Binding a helix and a strand of a bacterial A/B barrel domain

A surface that mixes charged and nonpolar side chains poses a chemical dilemma: covering the nonpolar groups releases water, but covering a charge is costly unless a partner replaces the water it loses. This site, a helix and a neighbouring strand of a bacterial stress responsive A/B barrel domain, offered such a mixture. The binder was a nanobody. All structures and binding effects described here were inferred by computation, and none was observed.

Target sequence: MIKHVVAFRMDKKLSADEKTDAMNKMKSLLEALPPKIDELEAAEVGINFNPTDAAFDVVLTTTHLSKEALGTYAGHPEHLEVLAYIRSVISERIVVDYEVS

Starting nanobody: QVQLQESGGGLVQAGGSLRLSCAVSGISSKPEAVYWYRQAPGKQRELVAIIFSNGKTKYADSAKGRFTISRDNTKNTVYLQMDNLKPEDTAVYYCNAELKSKFYWGQGTQVTVSS

A model of the two together, with the target as the first chain:
Amino acid sequence: MIKHVVAFRMDKKLSADEKTDAMNKMKSLLEALPPKIDELEAAEVGINFNPTDAAFDVVLTTTHLSKEALGTYAGHPEHLEVLAYIRSVISERIVVDYEVS
Amino acid sequence: QVQLQESGGGLVQAGGSLRLSCAVSGISSKPEAVYWYRQAPGKQRELVAIIFSNGKTKYADSAKGRFTISRDNTKNTVYLQMDNLKPEDTAVYYCNAELKSKFYWGQGTQVTVSS
């Protein structure tokens, strides 16, 4: 069992309203993926409520059965379409991939 | 400062080819990934191709079999070879580099494919 955790920082050029709309759209698009992608068991998106200097704005946690399934998800057409939108509204991402035994 | 400069766009007839270049400057290390995106008028920006620092590549379905992403590390330049171009490939093409967890965009190059 693999967890793929990604934190995003929103693009500073976005207005407050644009930032809110983008974070909600990211959540909607990402959480709609599991029924479309066999290799994606679960997807959860959290929007940060506590803005500090160290804080990121959005976190994604995905669940996969194997490292191979994570790789297939990463290249899946449905995921790539959502990713293209996300990259247009973020300035930074960080990633942790870990095994759950 | 990290800067990306696209070139190689222009007008081409359907069935033709173009090679786009993305020159990356102001870097102290090789980008983790370099991306090609495109945006047609009235449409959202869409991913075309990715090349990772290890040389692995990925393609959007619309690009598979027609487009090839490659890198010349000696010139810090990434290329997009576009073959068998179609009118629906008409767009502004952007390169994007991922370096130290941050994204950098070029200003774009126009590609126009006439029927």
């Amino acid at each position: 069992m693999i967890k793929h955790v990604v934190a995003f920082r929103m693009d500073k050029k976005l207005s407050a309203d644009e930032k809110t709309d983008a974070m909600n759209k990211m959540k909607s698009l990402l959480e709609a993926l599991p029924p479309k992608i066999d290799e994606l068991e679960a997807a959860e998106v959290g929007i940060n409520f506590n803005p500090t200097d160290a804080a990121f704005d959005v976190v994604l946690t995905t669940t996969h059965l194997s490292k191979e399934a994570l790789g297939t998800y990463a290249g899946h057409p449905e995921h790539l379409e959502v990713l293209a939108y996300i990259r247009s509204v973020i300035s930074e991402r960080i990633v942790v991939d870990y095994e759950v035994s | 400062q990290v800067q990306l400069q696209e070139s190689g766009g222009g007008l081409v007839q359907a069935g033709g080819s173009l090679r786009l270049s993305c020159a990356v400057s102001g870097i102290s290390s090789k980008p983790e990934a370099v991306y090609w995106y495109r945006q047609a008028p009235g449409k959202q920006r869409e991913l075309v191709a990715i090349i990772f620092s290890n040389g692995k590549t990925k393609y959007a379905d619309s690009a598979k079999g027609r487009f090839t992403i490659s890198r010349d590390n000696t010139k810090n330049t990434v290329y997009l070879q576009m073959d068998n171009l179609k009118p629906e490939d008409t767009a502004v093409y952007y390169c994007n580099a991922e370096l130290k967890s941050k994204f950098y965009w070029g200003q774009g190059t126009q590609v126009t494919v006439s029927s």

Residues were numbered sequentially along each chain, without an antibody numbering scheme. Each variant was built on the best design so far, the incumbent, and compared with it.

1. The edit A33S added a hydroxyl in the binder's CDR1. The starting design had no reliable pose, so Ala33 had no assignable contacts. What the edit did, basically, was boost predicted binding, and the variant became the incumbent. Ser33 hydrogen-bonded to the target's Arg87 through both side chain and backbone. Arginine offers several hydrogen-bond donors, and a small acceptor beside it plausibly helped to settle the pose.

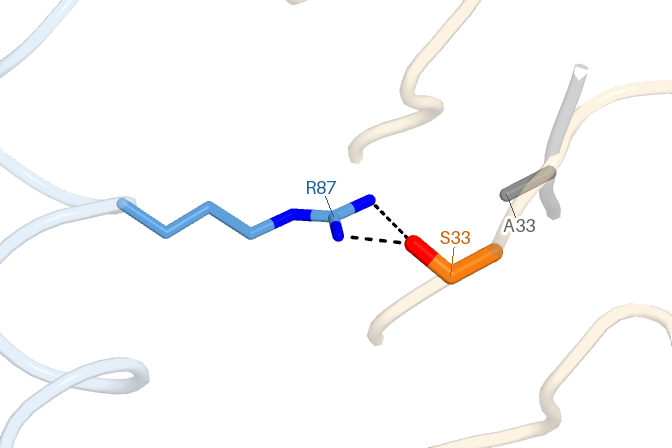
The edit A33S beside Arg87, with the old side chain in gray, the new one in orange and target residues in blue. Only one of the repeated predictions is pictured each time, with dashes for its possible hydrogen bonds; a bond that most other predictions lack is treated as absent in the text.

2. The edit K102Y replaced a CDR3 lysine that lay against the target's Glu92. The prediction classed it as affinity-reducing, and the incumbent stayed. No dependable pose emerged for the variant. A flexible cation probably suited the acidic neighbour better than a bulky, neutral ring.

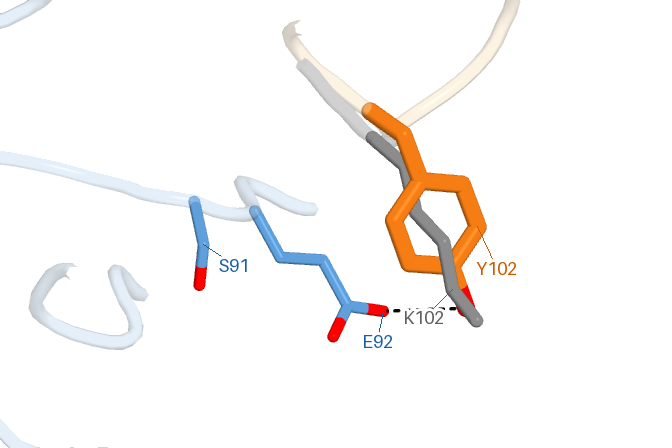
The edit K102Y, with the target's Ser91 and Glu92.

3. Two CDR3 edits, L99I and F103I, came together. Leu99 had no persistent target contact, while Phe103 rested against the target's Arg87, Ile90, Ser91, Glu92 and Arg93 and shared a backbone hydrogen bond with Ser91. In the model, the pair appeared to leave the binder better at binding, and both were carried forward.

Ile99 likewise made no lasting contact. Ile103 kept the backbone bond and the packing on Arg87, Ile90 and Ser91. The binder's Glu98 now packed on Arg93, and its Lys102 formed a salt bridge with Glu92, although it also approached the like-charged Arg9. A backbone hydrogen bond from the binder's Asn96 to Arg87 was lost. Removing the ring may have let the charged residues pair up, but neither edit was tested alone.

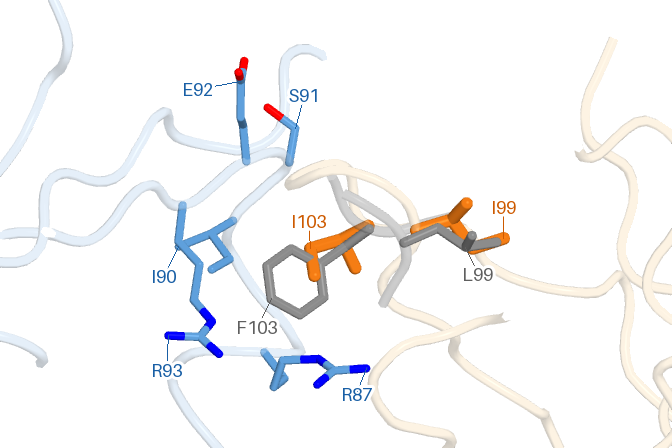
The edits F103I and L99I, with the target's Arg87, Ile90, Ser91, Glu92 and Arg93.

4. The edit I103G removed the side chain that sat against the target's Arg87, Ile90 and Ser91. Predicted binding moved sharply downward, and the edit was discarded. The variant had no trustworthy pose. Glycine offers no side chain for packing and loosens the backbone, and either effect could have unseated CDR3.

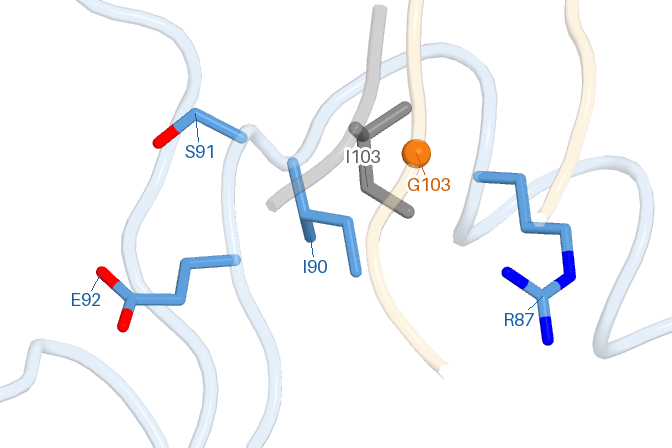
The edit I103G, with the target's Arg87, Ile90, Ser91 and Glu92.

5. The edit S101K lengthened a CDR3 residue whose only contact was a backbone hydrogen bond with the target's Arg93. The model said that it greatly weakened the interface, so Ser101 stayed. Lys101 kept the bond and added packing on the target's Glu92 and Ile94, while the binder's Lys102 was no longer close to Arg9. These apparently helpful changes did not explain the loss.

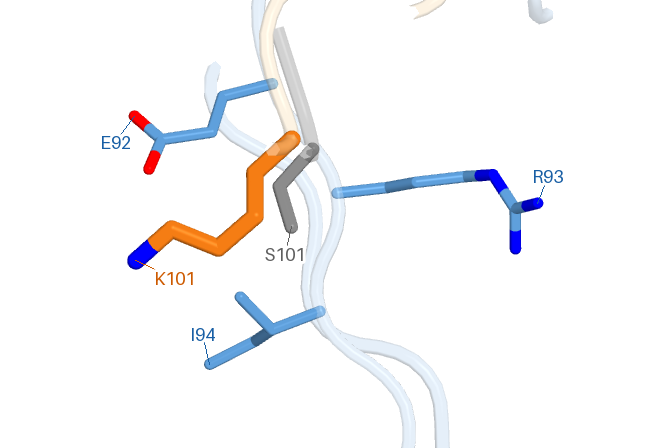
The edit S101K, with the target's Glu92, Arg93 and Ile94.

6. The edit I103N put an amide of similar size where isoleucine had packed on the target's Arg87, Ile90 and Ser91. It was annotated as severely weakening predicted binding and was dropped. Asn103 kept its contacts with Ser91 and made hydrogen bonds to Arg87 and the backbone of Ile90, but no longer packed on those two.

Elsewhere, the binder's Ser33 lost its bond to Arg87 and Tyr37 its bond to the backbone of Ala84. The binder's Leu47 moved from Ala84 to Leu80, Lys58 met Gly75, and Trp105 met Arg87. The new hydrogen bonds apparently could not repay the loss of nonpolar packing and the accompanying rearrangement.

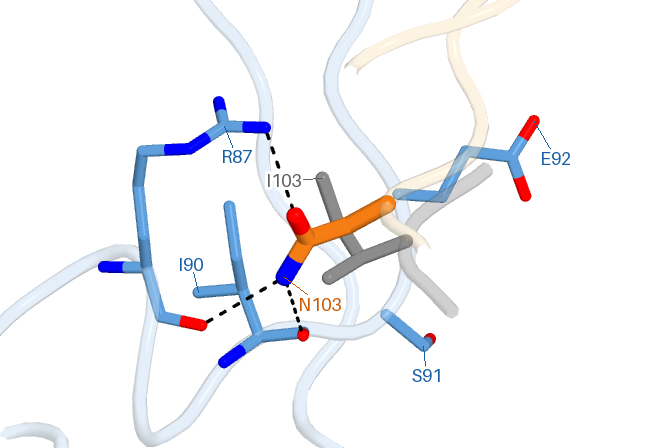
The edit I103N, with the target's Arg87, Ile90, Ser91 and Glu92.

7. The edit I103V shortened by one carbon the same side chain, which lay against the target's Arg87, Ile90 and Ser91. What it did, in essence, was leave predicted binding about as it was, and the incumbent kept Ile103. Valine preserved all three packing partners and the backbone bond with Ser91. The binder's Tyr37 gained contact with Ser88, and Asn96 regained its backbone bond to Arg87. Taken with glycine and asparagine, this suggested that nonpolar packing mattered more here than exact length.

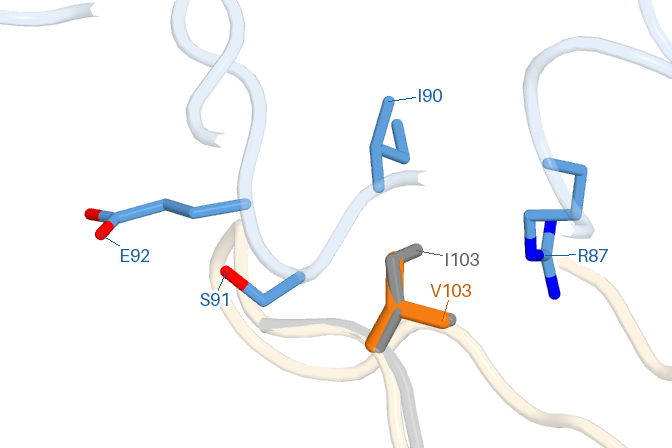
The edit I103V, with the target's Arg87, Ile90, Ser91 and Glu92.

8. The edit S101L placed a hydrophobic side chain where serine had made only the backbone bond with the target's Arg93. Its predicted class was strongly affinity-reducing, and it was not kept. Leu101 retained the bond and touched the target's Ile94, and the binder's Lys102 again lost its proximity to Arg9. Since a neutral and a charged residue had fared alike, bulk seemed the likelier cause, although the contacts gave no direct explanation.

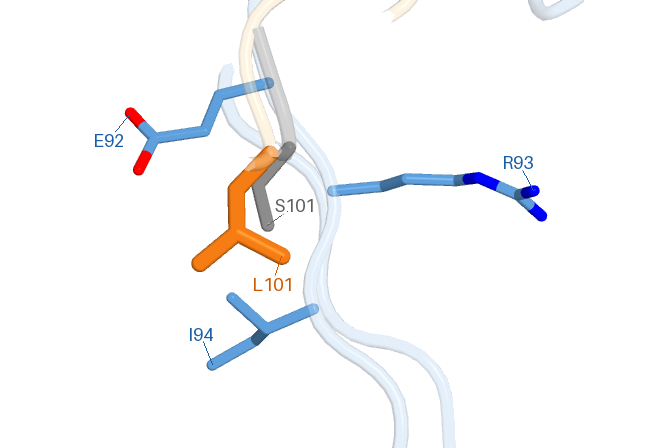
The edit S101L, with the target's Glu92, Arg93 and Ile94.

9. The edits N96T and E98P were made together in CDR3. Asn96 had hydrogen-bonded to the target's Arg87, while Glu98 had formed salt bridges with Arg87 and Arg93 and packed on the latter. In the model, the pair appeared to leave the binder far worse at binding, and neither was retained. The variant could not be placed with confidence. Proline removed a charge and constrained the backbone, and threonine shortened the reach of a polar group, but their effects could not be separated.

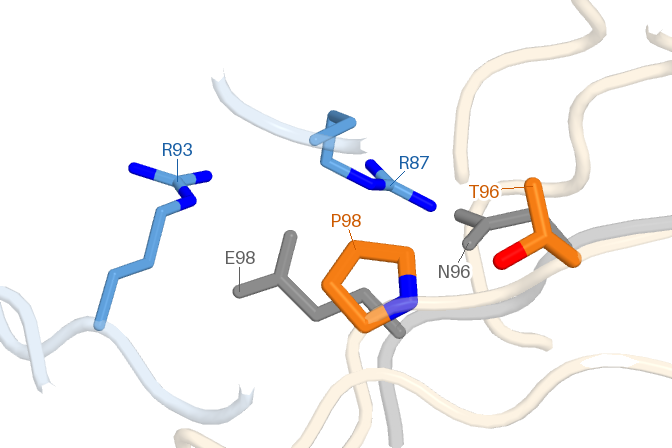
The edits E98P and N96T, with the variant laid onto the incumbent's pose beside the target's Arg87 and Arg93.

10. The edit N96D put a charge on the residue that hydrogen-bonded to the target's Arg87. Predicted binding showed no clear movement in either direction, so Asn96 remained. Asp96 formed a salt bridge with Arg87, but the binder's Ser33 lost its bond to that arginine. The binder's Tyr37 also lost its bond to the Ala84 backbone, and Leu47 shifted from Ala84 to Leu80. The gain and the losses may simply have cancelled.

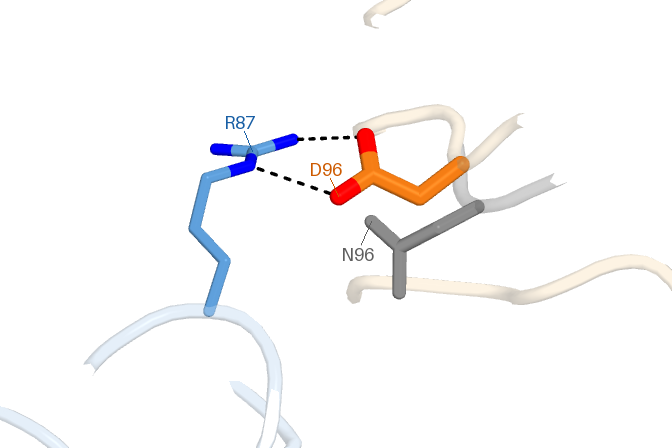
The edit N96D, with the target's Arg87.

11. The edit K58Y changed a CDR2 lysine that packed on Leu80 in the target's helix. The model said that it strengthened the interface, and the variant became the incumbent. Tyr58 covered the target's Pro77, Leu80 and Glu81 and hydrogen-bonded to Glu81. Tyrosine probably suited this mixed patch because it offers a broad ring for nonpolar surface and a hydroxyl for a carboxylate.

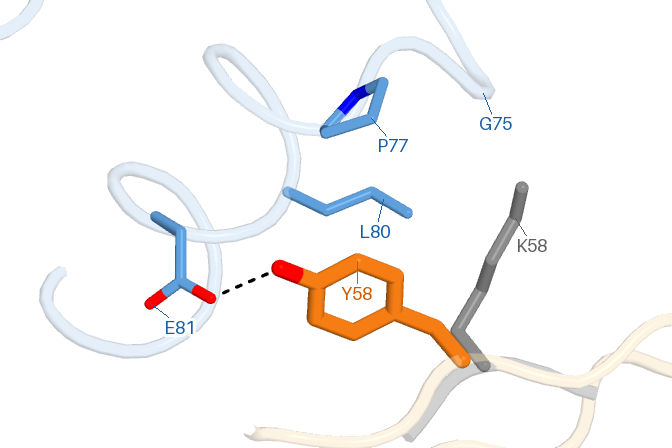
The edit K58Y, with the target's Gly75, Pro77, Leu80 and Glu81.

12. The edit Y35L replaced a CDR1 ring that rested on the target's Ala84 and Arg87. It was annotated as strengthening predicted binding and joined the incumbent. Leu35 touched only Arg87, while the binder's Ile50 gained packing on Leu80. The smaller side chain may have let the helix settle more comfortably against CDR2, so a residue's own contacts were an incomplete guide to its value.

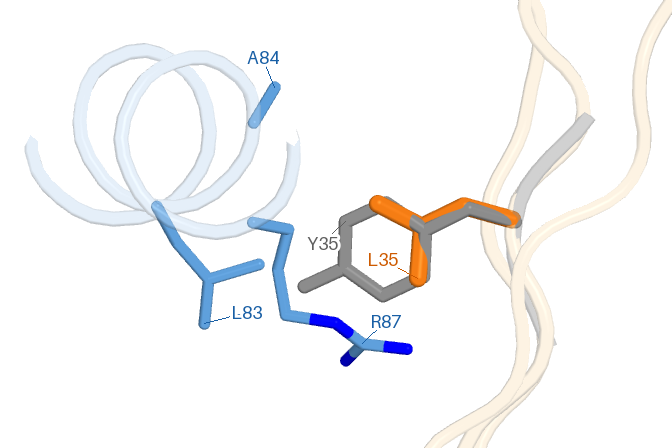
The edit Y35L, with the target's Leu83, Ala84 and Arg87.

13. The edit S33I exchanged the serine that hydrogen-bonded to the target's Arg87 for a branched hydrocarbon. What it did, basically, was reduce predicted binding, so serine stayed. Ile33 only grazed Arg87 and Arg93, and the binder's Ile103 lost its packing on Arg87. As with the original alanine, there was no side-chain acceptor for the arginine, which likely contributed.

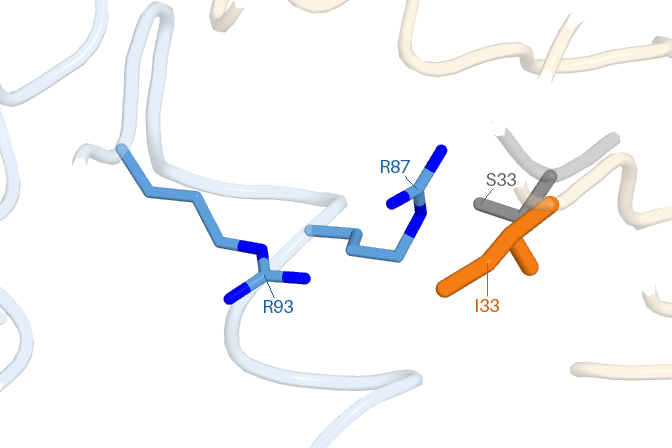
The edit S33I, with the target's Arg87 and Arg93.

14. The edit Y58L removed the ring that covered the target's Pro77, Leu80 and Glu81, together with the hydroxyl bonded to Glu81. The prediction classed it as affinity-reducing, and the incumbent stood. Leu58 reached only Leu80, as lysine had. Hydrophobicity alone seemed insufficient without tyrosine's breadth and polar tip.

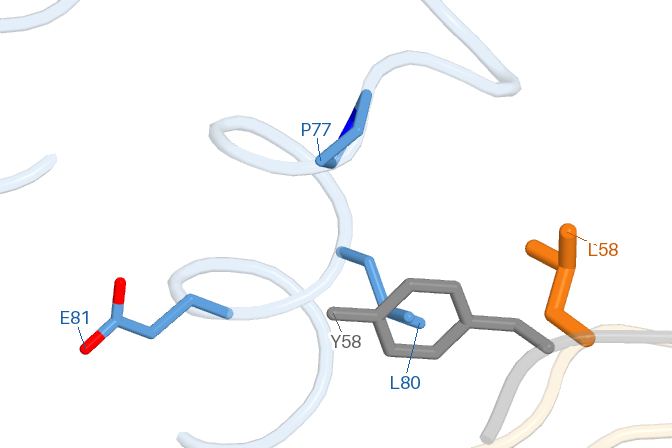
The edit Y58L, with the target's Pro77, Leu80 and Glu81.

15. The edit Y58D put a short acid in place of the same tyrosine, the partner of the target's Pro77, Leu80 and Glu81. In the model, it appeared to leave the binder worse at binding, and it was set aside. Asp58 touched only Leu80. The binder's Tyr37 stopped packing on Ala84, and Phe52 on Leu80. Reduced coverage was again the likely cause, perhaps compounded by a negative charge near Glu81.

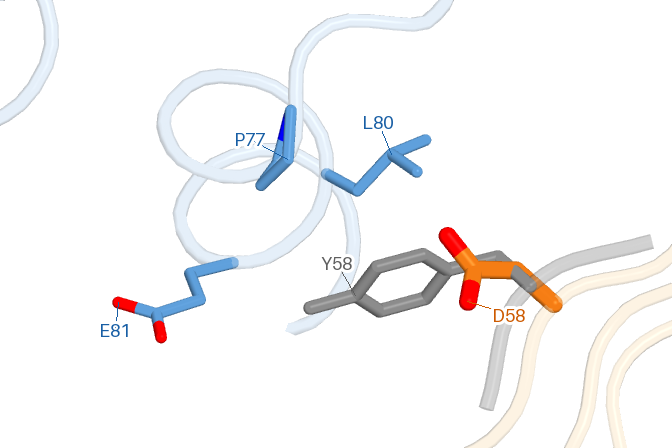
The edit Y58D, with the target's Pro77, Leu80 and Glu81.

16. The edit F52E replaced a CDR2 ring that lay on the target's Leu80. The direction of predicted binding was downward, and Phe52 was retained. Glu52 found no stable partner, and the binder's Tyr58 lost both its packing and its hydrogen bond with Glu81. A carboxylate is a poor cover for leucine, and the ring may also have helped to position Tyr58.

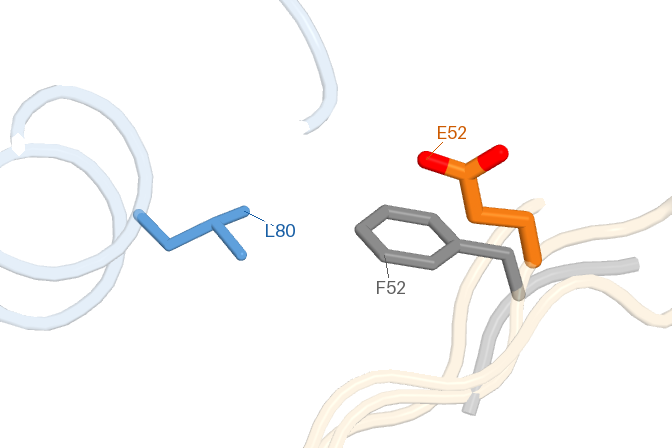
The edit F52E, with the target's Leu80.

17. The edits S33F and E98R were made together. Ser33 had hydrogen-bonded to the target's Arg87, and Glu98 had bridged Arg87 and Arg93. The model said that the pair drastically weakened the interface, and both were discarded. No credible pose remained. A cation facing two arginines would be expected to repel them, and phenylalanine traded a hydroxyl for bulk, but the loss could not be assigned to either alone.

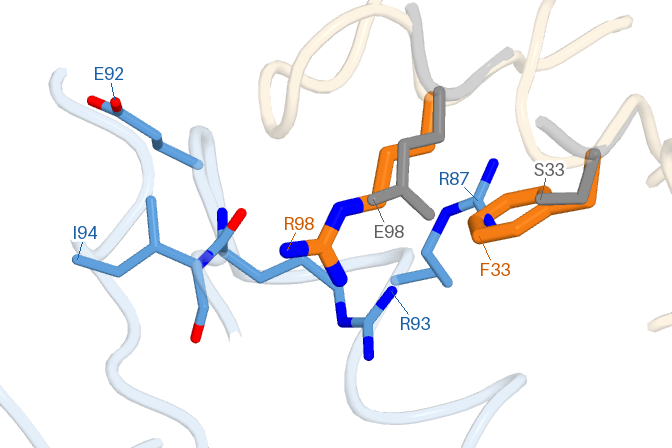
The edits E98R and S33F, with the variant laid onto the incumbent's pose beside the target's Arg87, Glu92, Arg93 and Ile94.

18. The edit S101G removed the side chain from the residue that shared a backbone hydrogen bond with the target's Arg93. It was annotated as leaving predicted binding essentially as it was, and the incumbent kept serine. Gly101 preserved the bond. Together with lysine and leucine, this suggested that the position contributed through its backbone and needed to stay small.

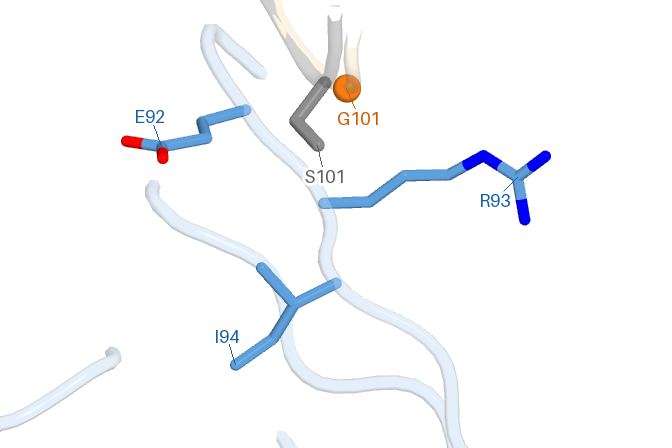
The edit S101G, with the target's Glu92, Arg93 and Ile94.

The best design overall was the incumbent from variant 12, carrying A33S, Y35L, K58Y, L99I and F103I. It was predicted to bind far better than the start, and its interface was modelled with confidence.

Final nanobody: QVQLQESGGGLVQAGGSLRLSCAVSGISSKPESVLWYRQAPGKQRELVAIIFSNGKTYYADSAKGRFTISRDNTKNTVYLQMDNLKPEDTAVYYCNAEIKSKIYWGQGTQVTVSS

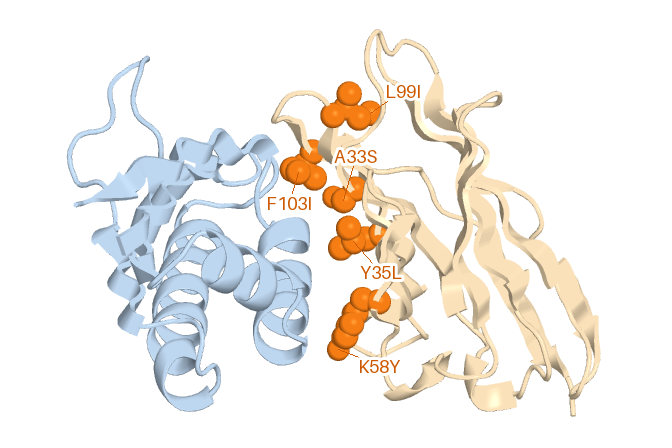
The whole final complex, with the target in pale blue, the binder in pale orange and the side chains that differ from the start as orange spheres.

The predictions favored a binder organised around the target's Arg87. The binder's Ser33 and Asn96 offered it small hydrogen-bonding groups, with aspartate an even trade at 96. Glu98 paired with both Arg87 and Arg93, while Leu35 and Ile103 supplied nonpolar packing.

Along the target's strand, the predictions favored backbone pairing from binder positions 101 and 103, with serine or glycine at 101, isoleucine or valine at 103, and Lys102 facing the target's Glu92. On the helix, they favored covering the target's Leu80 with Ile50, Phe52 and Tyr58, the last also reaching Pro77 and Glu81. The framework residues Tyr37, Leu47 and Trp105 completed the contact around the target's Ala84 and Ser88, although they were never varied.

The choices to avoid, according to the predictions, were bulk at binder position 101, glycine or asparagine at 103, tyrosine at 102, a large hydrophobe at 33, and acids or the loss of the ring at 52 and 58. Removing the charge of Glu98 also looked risky, though it was tested only alongside other edits.